Target, a bacterial T9SS type A sorting domain-containing protein: NDKESRLSVYPSFVDHEVNIKGIPQTDSPTKIYIFNSSGEVLYIKEVYDNKQITVDCSGFNAGVYFVKVVSGNISMSERFIKK

Starting antibody Fv: VH: EVQLVESGGGLVQPGGSLRLSCAASGFPFDLAGMNWVRQAPGKGLEWVGEIKQFLVDYTTHYAESVKGRFTISRDDSKNSLYLQMNSLKTEDTAVYYCARIGRPPIGERGKFDHSSPWGQGTTVTVSS VL: DIVMTQTPLSLSVTPGQPASISCKSSQSLLEDDQIIGLNWVLQKPGQSPQRLIYEVSNRDSGVPDRFSGSGSGTDFTLKISRVEAEDVGVYYCMQTRSNVTFGQGTKLEIK

Predicted starting complex, target first:
């Protein structure tokens, strides 16, 4: 029974909202970071029981963004483009 | 209260070395890019360099005038920023400031004040 | 490096009168995220630098509304509508688009 540990971030080209799926469920709180190519952090959320979240990106400027999810020893990354 | 406090300045001979420290408090240091800025006596402000935060692998950048001689590092567990200065020249004589330059994170739980704190500075004198 | 050029380098102003400081960059400060990384910093006599204006026109907390910033592209201006004695010091423009560079500074004095 293989467990998928892949983070899914969609859509790849974001108008208003980005969806983040595949958030690991561990005994530790999960931190979700969204940051731009300059390394500036635009969003931080600590979640406990969520397998997915939706983030309002209406206030994000156009550009490339990175999503990093950290839970215990698990770290996952993906990216999206805000239009 | 947000604070940045520099230390480690002093008198050193040309060709010598010195290590400056900056103690940070009152904000999530591990999420902040950090900078060193200096000011020679009677002169304007000169950026020395930066170190980014852990999400972008602590990437560093340096002013051309110090590249290869100065190294910026940080210890997030101690909320501390460092400047290792080697091969010092008389032109490096200045007050050295640590500063948080740039936008703090914004988000549902990580919202921080927009301030851009600077320390009070520590003086480095490079002289025979 | 992006070169920042300030004019004037020195300014002597009668209290209550306006002051204007120009800052020109050697290349556009517009970033991919549509933010313009142009800031104004004041160093009062005997003090550490402090930021007044970020992203062209946004005043930091506690900065009086007589201070205003404007500009775009490569041309930026800081205006003080009525200069007061507490405004003395050296004003720097500072870009954060590519590394950090400062203008030469403008020393503001009271006549």
């Amino acid at each position: 029974n293989d467990k998928e540990s892949r983070l899914s971030v969609y859509p790849s080209f974001v108008d208003h909202e980005v969806n983040i799926k595949g958030i690991p469920q561990t005994d530790s709180p999960t931190k979700i970071y969204i940051f731009n190519s300059s390394g500036e952090v635009l969003y931080i959320k600590e979640v406990y029981d969520n397998k997915q979240i939706t983030v309002d990106c209406s206030g994000f400027n156009a550009g490339v963004y990175f999503v990093k999810v950290v839970s215990g020893n698990i770290s996952m990354s993906e990216r999206f483009i805000k239009k | 209260e947000v604070q940045l406090v520099e230390s480690g300045g002093g008198l050193v001979q040309p060709g010598g070395s010195l290590r400056l420290s900056c103690a940070a408090s009152g904000f999530p240091f591990d999420l902040a890019g950090m900078n060193w800025v200096r000011q020679a006596p009677g002169k304007g402000l000169e950026w020395v360099g930066e170190i980014k935060q852990f999400l972008v692998d602590y990437t560093t950048h340096y002013a051309e005038s110090v590249k290869g001689r100065f190294t910026i590092s940080r210890d997030d567990s101690k909320n501390s920023l460092y400047l290792q200065m080697n091969s010092l020249k008389t032109e490096d004589t200045a007050v050295y400031y640590c500063a948080r330059i740039g936008r703090p994170p914004i988000g549902e739980r990580g919202k921080f004040d927009h301030s851009s704190p600077w320390g009070q500075g520590t003086t480095v004198t490079v002289s025979s | 490096d992006i070169v920042m050029t300030q004019t004037p380098l020195s300014l002597s102003v009668t209290p209550g009168q306006p002051a204007s400081i120009s800052c020109k960059s050697s290349q556009s400060l517009l970033e991919d995220d549509q933010i313009i990384g142009l800031n104004w910093v004041l160093q009062k006599p005997g003090q550490s630098p402090q930021r007044l204006i970020y992203e062209v026109s946004n005043r930091d907390s506690g900065v009086p509304d007589r201070f205003s910033g404007s500009g775009s592209g490569t041309d930026f201006t800081l205006k003080i509508s009525r200069v007061e004695a507490e405004d003395v010091g050296v004003y720097y423009c500072m870009q954060t688009r590519s590394n950090v560079t400062f203008g030469q500074g403008t020393k503001l004095e009271i006549k």

The site comprised target strand residues Y33, F35, N36, L42 to I44, E46, G63, Y65, K68 and V70, and loop residues S37 to V41, N61 and A62. It offered aromatic and aliphatic surfaces, exposed backbone and several charges. The starting design met it with the three CDRs of VH and with CDR-L1.

Binder residues carry the prefix VH or VL, and all others belong to the target. Numbering is sequential along each chain and follows no antibody scheme. All structures and binding outcomes were computational predictions, untested by experiment.

## Variant 1: VH L31K and VH L55V

VH L31K and VH L55V, when placed in the starting design, shifted predicted binding very unfavorably. VH L31 in CDR-H1 had rested against Y33 and I44, and VH L55 in CDR-H2 against Y33, F35 and K68. The variant could not be placed reliably on the target, so its contacts were unknown. Adding a charge and shortening a leucine probably both suited this largely nonpolar surface poorly, although this variant did not separate them.

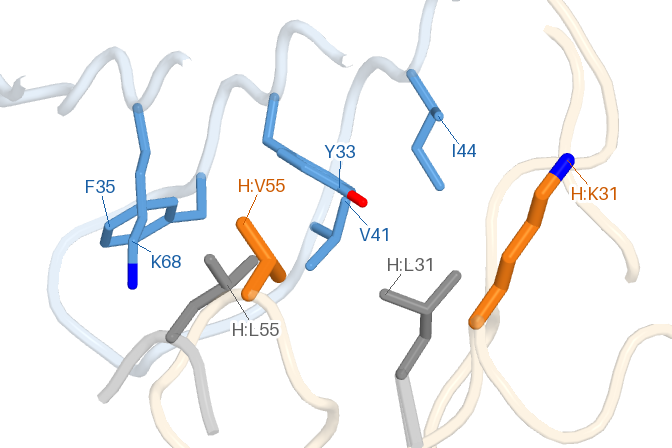
VH L31K and VH L55V are shown with target Y33, F35, I44 and K68, with old side chains gray, new ones orange and target residues blue. In every panel, a dashed line is a polar contact in that particular model; some don't hold up in repeat predictions, and the text doesn't count them.

## Variant 2: VL E31R

VL E31R was examined next, and it enhanced predicted binding. The CDR-L1 glutamate had only grazed S38, whereas arginine formed a salt bridge with E40, which lost its bridge to VH R103. A positive side chain here probably suited the acidic target loop better than a negative one. This variant became the running best.

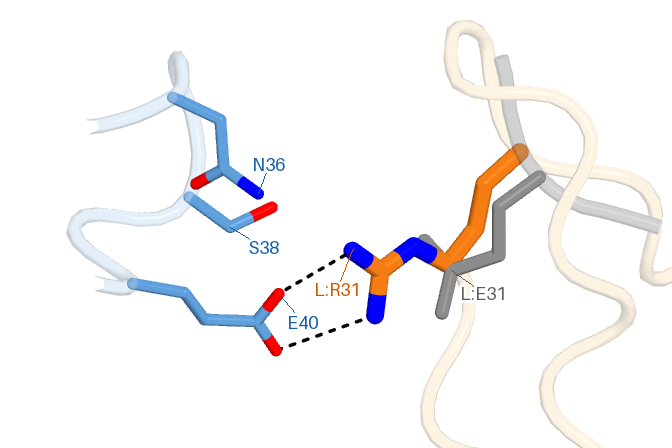
VL E31R is shown with target N36, S38 and E40.

## Variant 3: VH K52N and VH E108W

Predicted binding after VH K52N and VH E108W was weaker. In CDR-H2, VH K52 had donated a hydrogen bond to the S38 backbone, which the shorter asparagine hardly reached. In CDR-H3, tryptophan lay against I44, where glutamate had made only marginal contact. The added nonpolar contact apparently did not make up for the loss of the lysine.

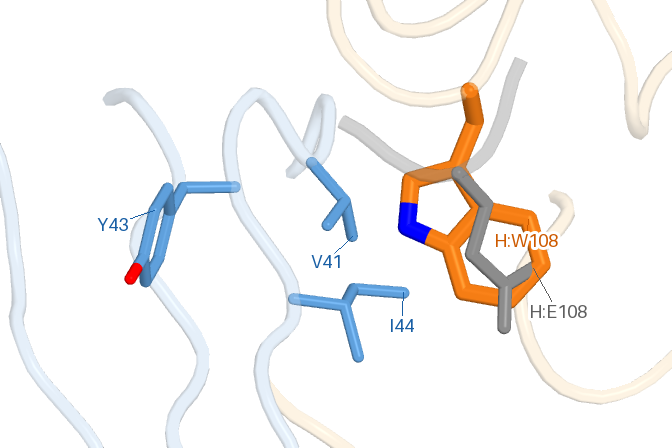
VH E108W is shown with target V41, Y43 and I44.

## Variant 4: VH L31K

VH L31K alone was informative because it severely impaired modelled binding. Lysine kept the leucine's contact with I44 but lost Y33, and new contacts from VH I106 to V41 and I44 did not compensate. The likely cost was trading a nonpolar partner for the Y33 ring for a charge that prefers water. This mutation could therefore have explained much of the decline in variant 1.

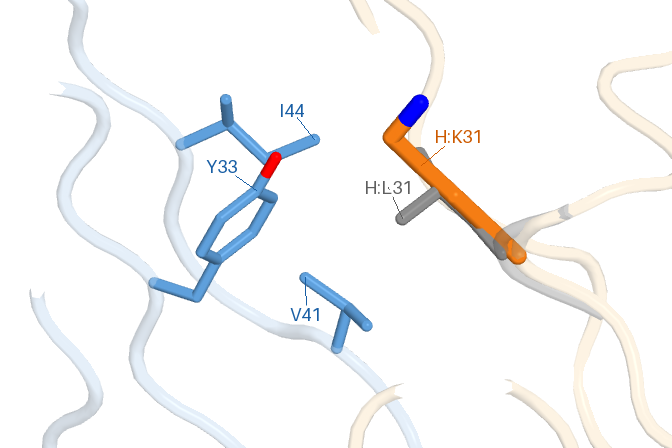
VH L31K is shown with target Y33, V41 and I44.

## Variant 5: VL D33N

Introduced into the running best, VL D33N shifted predicted binding unfavorably. The CDR-L1 aspartate had sat near the similarly charged E40, while asparagine removed that pairing and made a backbone hydrogen bond to N61. Both changes would ordinarily seem helpful, so the contacts did not explain the result.

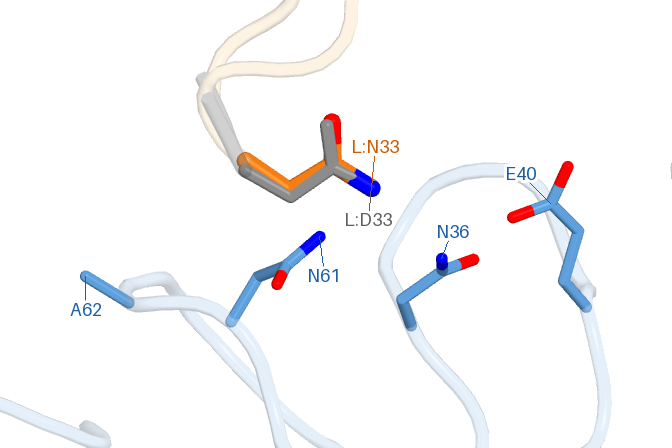
VL D33N is shown with target N36, E40, N61 and A62.

## Variant 6: VH L31Y and VH P105Y

VH L31Y and VH P105Y were examined together and diminished computed binding. VH Y31 retained contact with Y33 and I44, and VH Y105 lay against V41, which the proline had only brushed. These contacts gave no clear reason for the decline. Extra bulk or the loss of proline's constraint on CDR-H3 may have contributed, but neither mutation was tested alone.

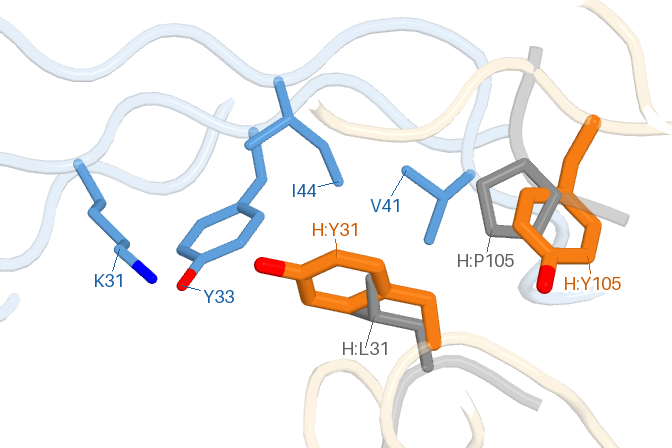
VH L31Y and VH P105Y are shown with target K31, Y33, V41 and I44.

## Variant 7: VH K52N

With VH K52N alone, binding was predicted to be weaker. As in variant 3, the hydrogen bond to the S38 backbone gave way to a glancing contact, suggesting that lysine's reach or charge mattered at this loop. The earlier decline thus did not require any harm from VH E108W.

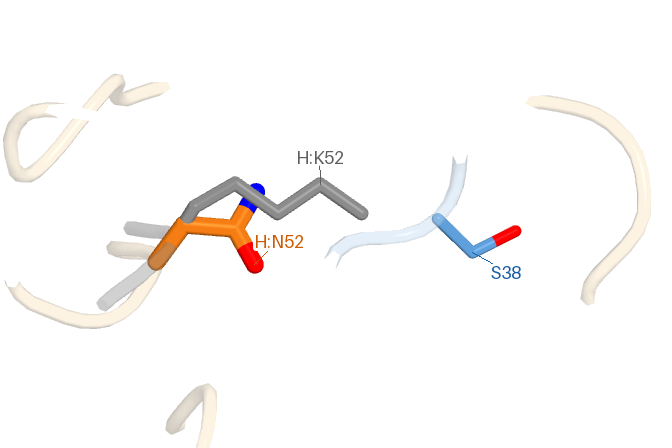
VH K52N is shown with target S38.

## Variant 8: VH E108A

VH E108A was of interest because it left predicted binding essentially unmoved. Glutamate had only skimmed I44, and alanine made no persistent target contact. The side chain appeared to contribute little in this design, and the mutation was not retained.

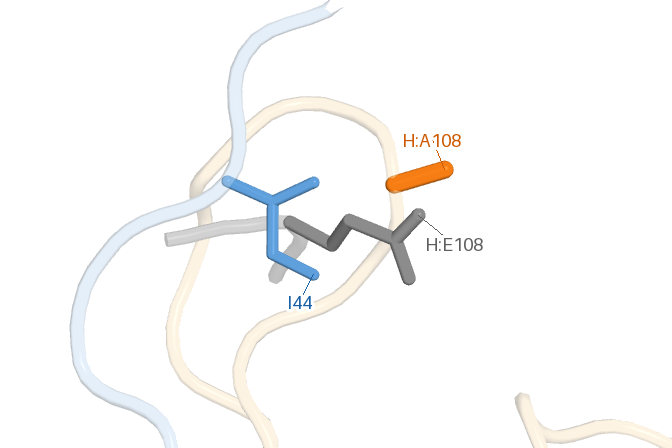
VH E108A is shown with target I44.

## Variant 9: VH F54W

VH F54W, when placed in the running best, shifted modelled binding favorably. Phenylalanine at this CDR-H2 position had contacted only Y33, whereas tryptophan spanned Y33, K68 and V70. The larger ring probably covered more of the strand surface, where valine and the aliphatic stem of a lysine can both support an aromatic group. Although VH L31 lost its contact with I44, this variant became the running best, carrying VL E31R and VH F54W.

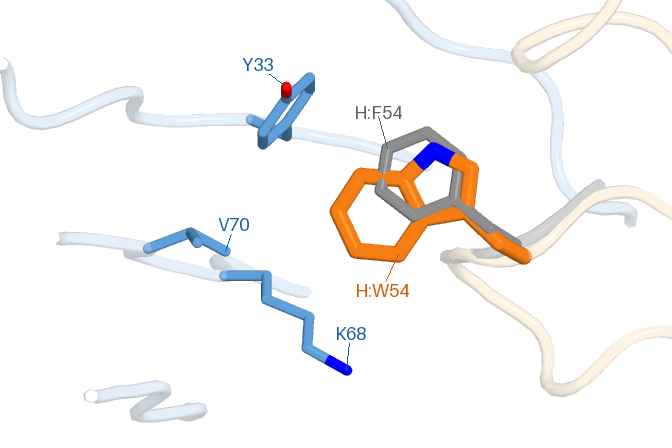
VH F54W is shown with target Y33, K68 and V70.

## Variant 10: VH Q53N and VL T96S

VH Q53N and VL T96S were tested as a pair, and predicted binding was enhanced. Asparagine kept the glutamine's hydrogen bond to the G39 backbone with a side chain one carbon shorter. Nearby, VH V56 gained contact with S38, while VH K52 lost its hydrogen bond to that residue's backbone. Neither threonine nor serine at VL 96, in CDR-L3, contacted the target consistently.

A small resettling of CDR-H2 was a plausible cause, but neither mutation could be credited alone. The result also suggested that the value of VH K52 did not rest solely on its hydrogen bond. Both mutations were carried into the running best.

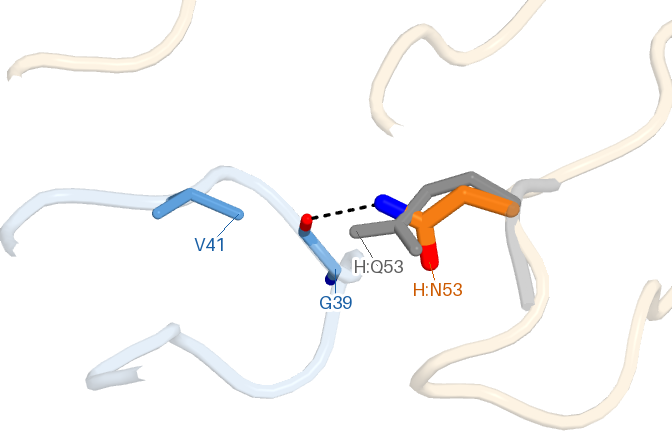
VH Q53N is shown with target G39 and V41.

## Variant 11: VL R31Y

Computed binding after VL R31Y was weaker. Tyrosine lost the salt bridge to E40 and found no lasting contact of its own. VL D33 also lost its hydrogen bonds to N36 and N61, along with its proximity to E40. VH R103 regained its bridge to E40 without restoring the outcome, suggesting that VL R31 both paired with the charge and helped hold CDR-L1 against the target.

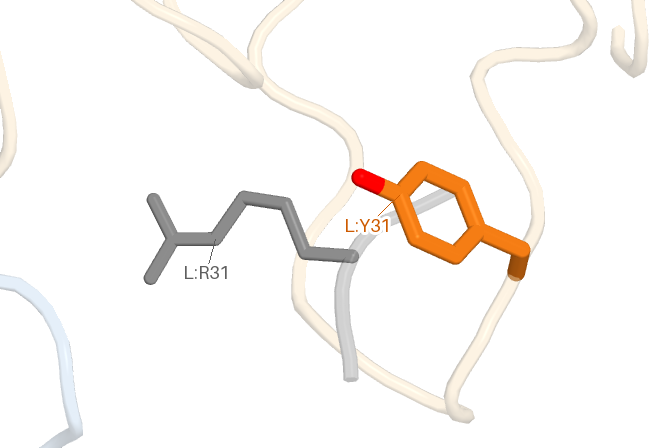
VL R31Y is shown with the old binder overlaid on the new pose and no target residue near enough to draw.

## Variant 12: VL I35R

VL I35R merited attention because it made no appreciable difference to predicted binding. Isoleucine and arginine alike only grazed N61, and the new charge formed no salt bridge with E40. A positive charge in CDR-L1 therefore seemed useful only where it met a partner. The running best was unchanged.

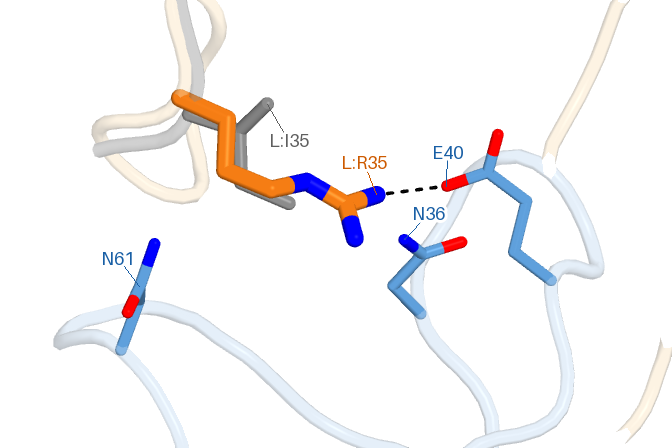
VL I35R is shown with target N36, E40 and N61.

## Variant 13: VH G107P

Placing VH G107P in the running best left modelled binding about where it was. Glycine had made a faint contact with I44, and proline made none that persisted. CDR-H3 apparently tolerated a more restricted backbone here without benefiting from it, and the mutation was not kept.

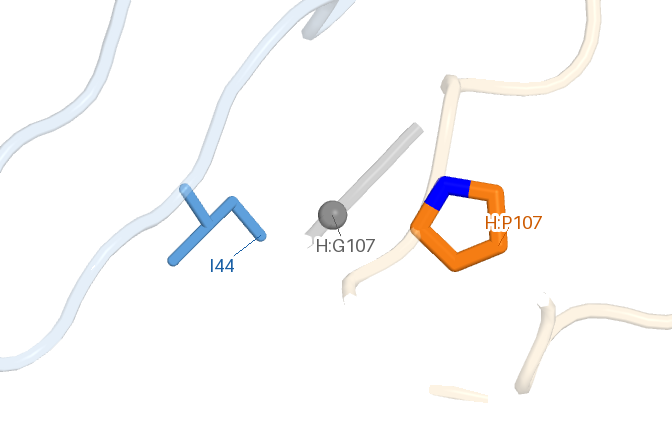
VH G107P is shown with target I44.

## Variant 14: VH W54R and VH E108Y

VH W54R and VH E108Y were examined together, and predicted binding was greatly diminished. Arginine replaced the tryptophan's broad contact across Y33, K68 and V70 with a hydrogen bond to Y33. In addition, VH L31 lost Y33 and VH L55 lost K68. VH Y108 settled against I44, where glutamate had lightly touched I44 and E46. Disrupted packing around Y33 was the likelier cause, although the two mutations were not separated.

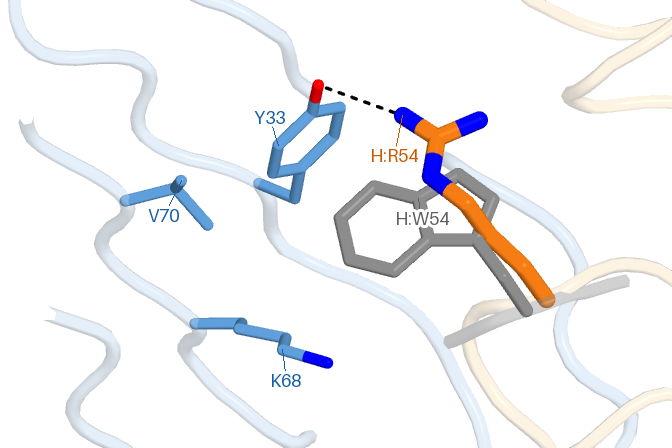
VH W54R is shown with target Y33, K68 and V70.

## Variant 15: VH I106Y

Predicted binding after VH I106Y was about the same. Isoleucine had rested on L42, and tyrosine extended across V41, L42 and Y43. The wider CDR-H3 contact brought no evident benefit, for reasons the contacts did not reveal, and isoleucine was retained.

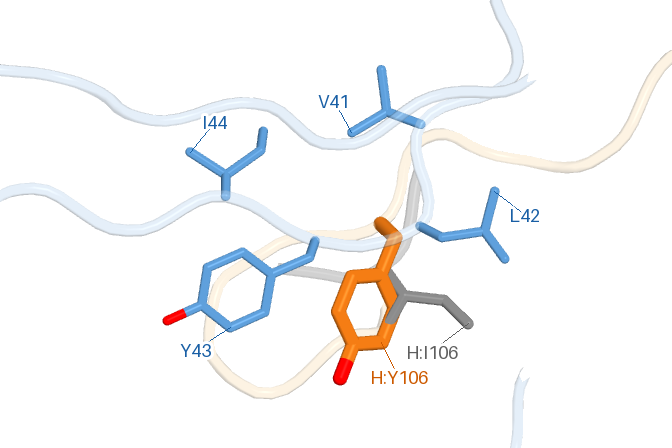
VH I106Y is shown with target V41, L42, Y43 and I44.

## Variant 16: VH L55E and VL D32Y

The pairing of VH L55E with VL D32Y was notable because it severely impaired computed binding. VH L55 had nestled against Y33, F35 and K68, whereas VL D32 had only brushed A62 and G63. No dependable model of the new complex emerged. A carboxylate against two aromatic rings was a plausible cause, even with K68 nearby, but a contribution from VL D32Y could not be excluded.

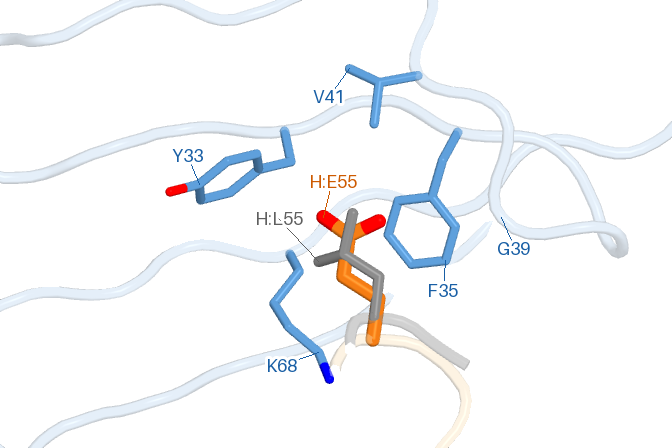
VH L55E is shown with target Y33, F35, G39, V41 and K68, with the variant overlaid on the earlier design's pose.

## Variant 17: VH W54Q

VH W54Q, introduced into the running best, shifted predicted binding unfavorably. Glutamine maintained none of the tryptophan's contacts with Y33, K68 and V70. Together with the phenylalanine and arginine results, this single mutation supported a preference for a broad aromatic face over a flexible polar side chain.

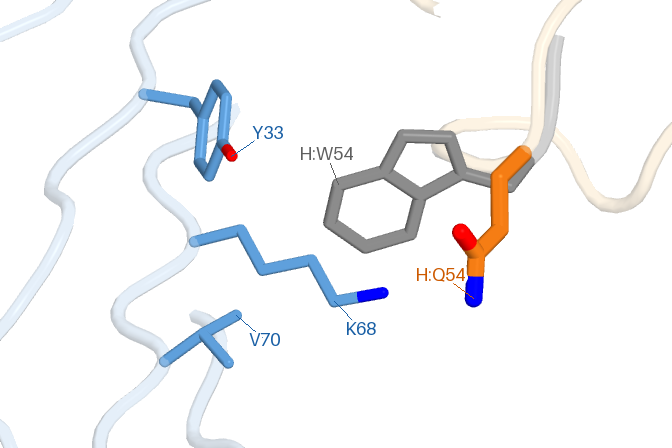
VH W54Q is shown with target Y33, K68 and V70.

## Variant 18: VH L55F and VL L30V

VH L55F and VL L30V were tested together and sharply diminished modelled binding. Phenylalanine kept the leucine's contacts with Y33, F35 and K68 and added V41. Around it, however, VH L31 lost Y33, VH W54 lost V70 and VH V56 lost F35. The larger ring may have crowded its neighbors off the surface. Neither residue at VL 30 engaged the target steadily, although an indirect effect on CDR-L1 remained possible.

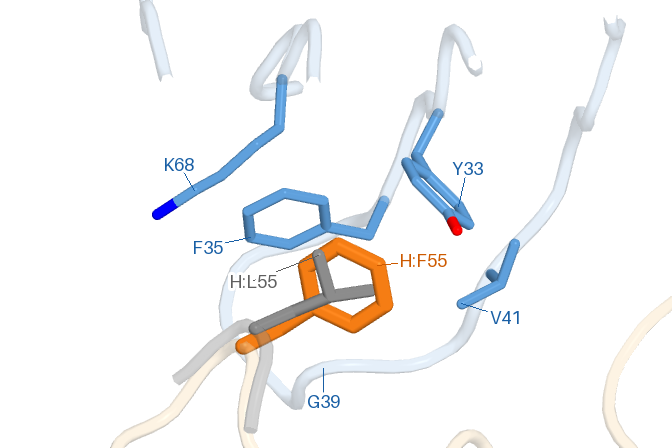
VH L55F is shown with target Y33, F35, G39, V41 and K68.

## Final design and target preferences

The best design overall was variant 10: VH: EVQLVESGGGLVQPGGSLRLSCAASGFPFDLAGMNWVRQAPGKGLEWVGEIKNWLVDYTTHYAESVKGRFTISRDDSKNSLYLQMNSLKTEDTAVYYCARIGRPPIGERGKFDHSSPWGQGTTVTVSS VL: DIVMTQTPLSLSVTPGQPASISCKSSQSLLRDDQIIGLNWVLQKPGQSPQRLIYEVSNRDSGVPDRFSGSGSGTDFTLKISRVEAEDVGVYYCMQSRSNVTFGQGTKLEIK

It carried VH Q53N, VH F54W, VL E31R and VL T96S. Its interface was modelled with confidence, and its predicted binding was far better than that of the starting design.

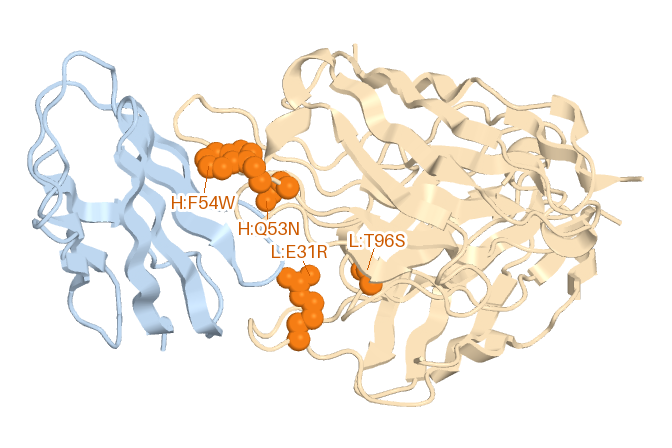
The final complex is shown with the target pale blue, the binder pale orange and side chains that differ from the start as orange spheres.

The predictions favored closely fitted nonpolar coverage of the strand surface formed by Y33, F35, K68 and V70. Tryptophan was the best residue tried at VH 54, supported by leucines at VH 31 and VH 55 and valine at VH 56. Every variant that put a charge at VH 31, 54 or 55 fared far worse, although only VH L31K was tested alone. Variants with aromatic rings at VH 31 or VH 55 also declined, each alongside a second mutation, so extra bulk was favored only at VH 54.

At the S38 to E40 loop, the predictions favored well-placed polar partners: lysine over asparagine at VH 52 beside S38, an amide at VH 53 bonded to the G39 backbone, and arginine at VL 31 paired with E40. At VL 33, which bonded to N36 and N61 in the final design, aspartate was preferred to asparagine despite the nearby E40.

Single mutations at VH 106, VH 107, VH 108 and VL 35 made little difference. Overall, the predictions favored preserving the packing around Y33 and the CDR-L1 salt bridge to E40, and avoiding mutations that added contact at the expense of neighboring residues.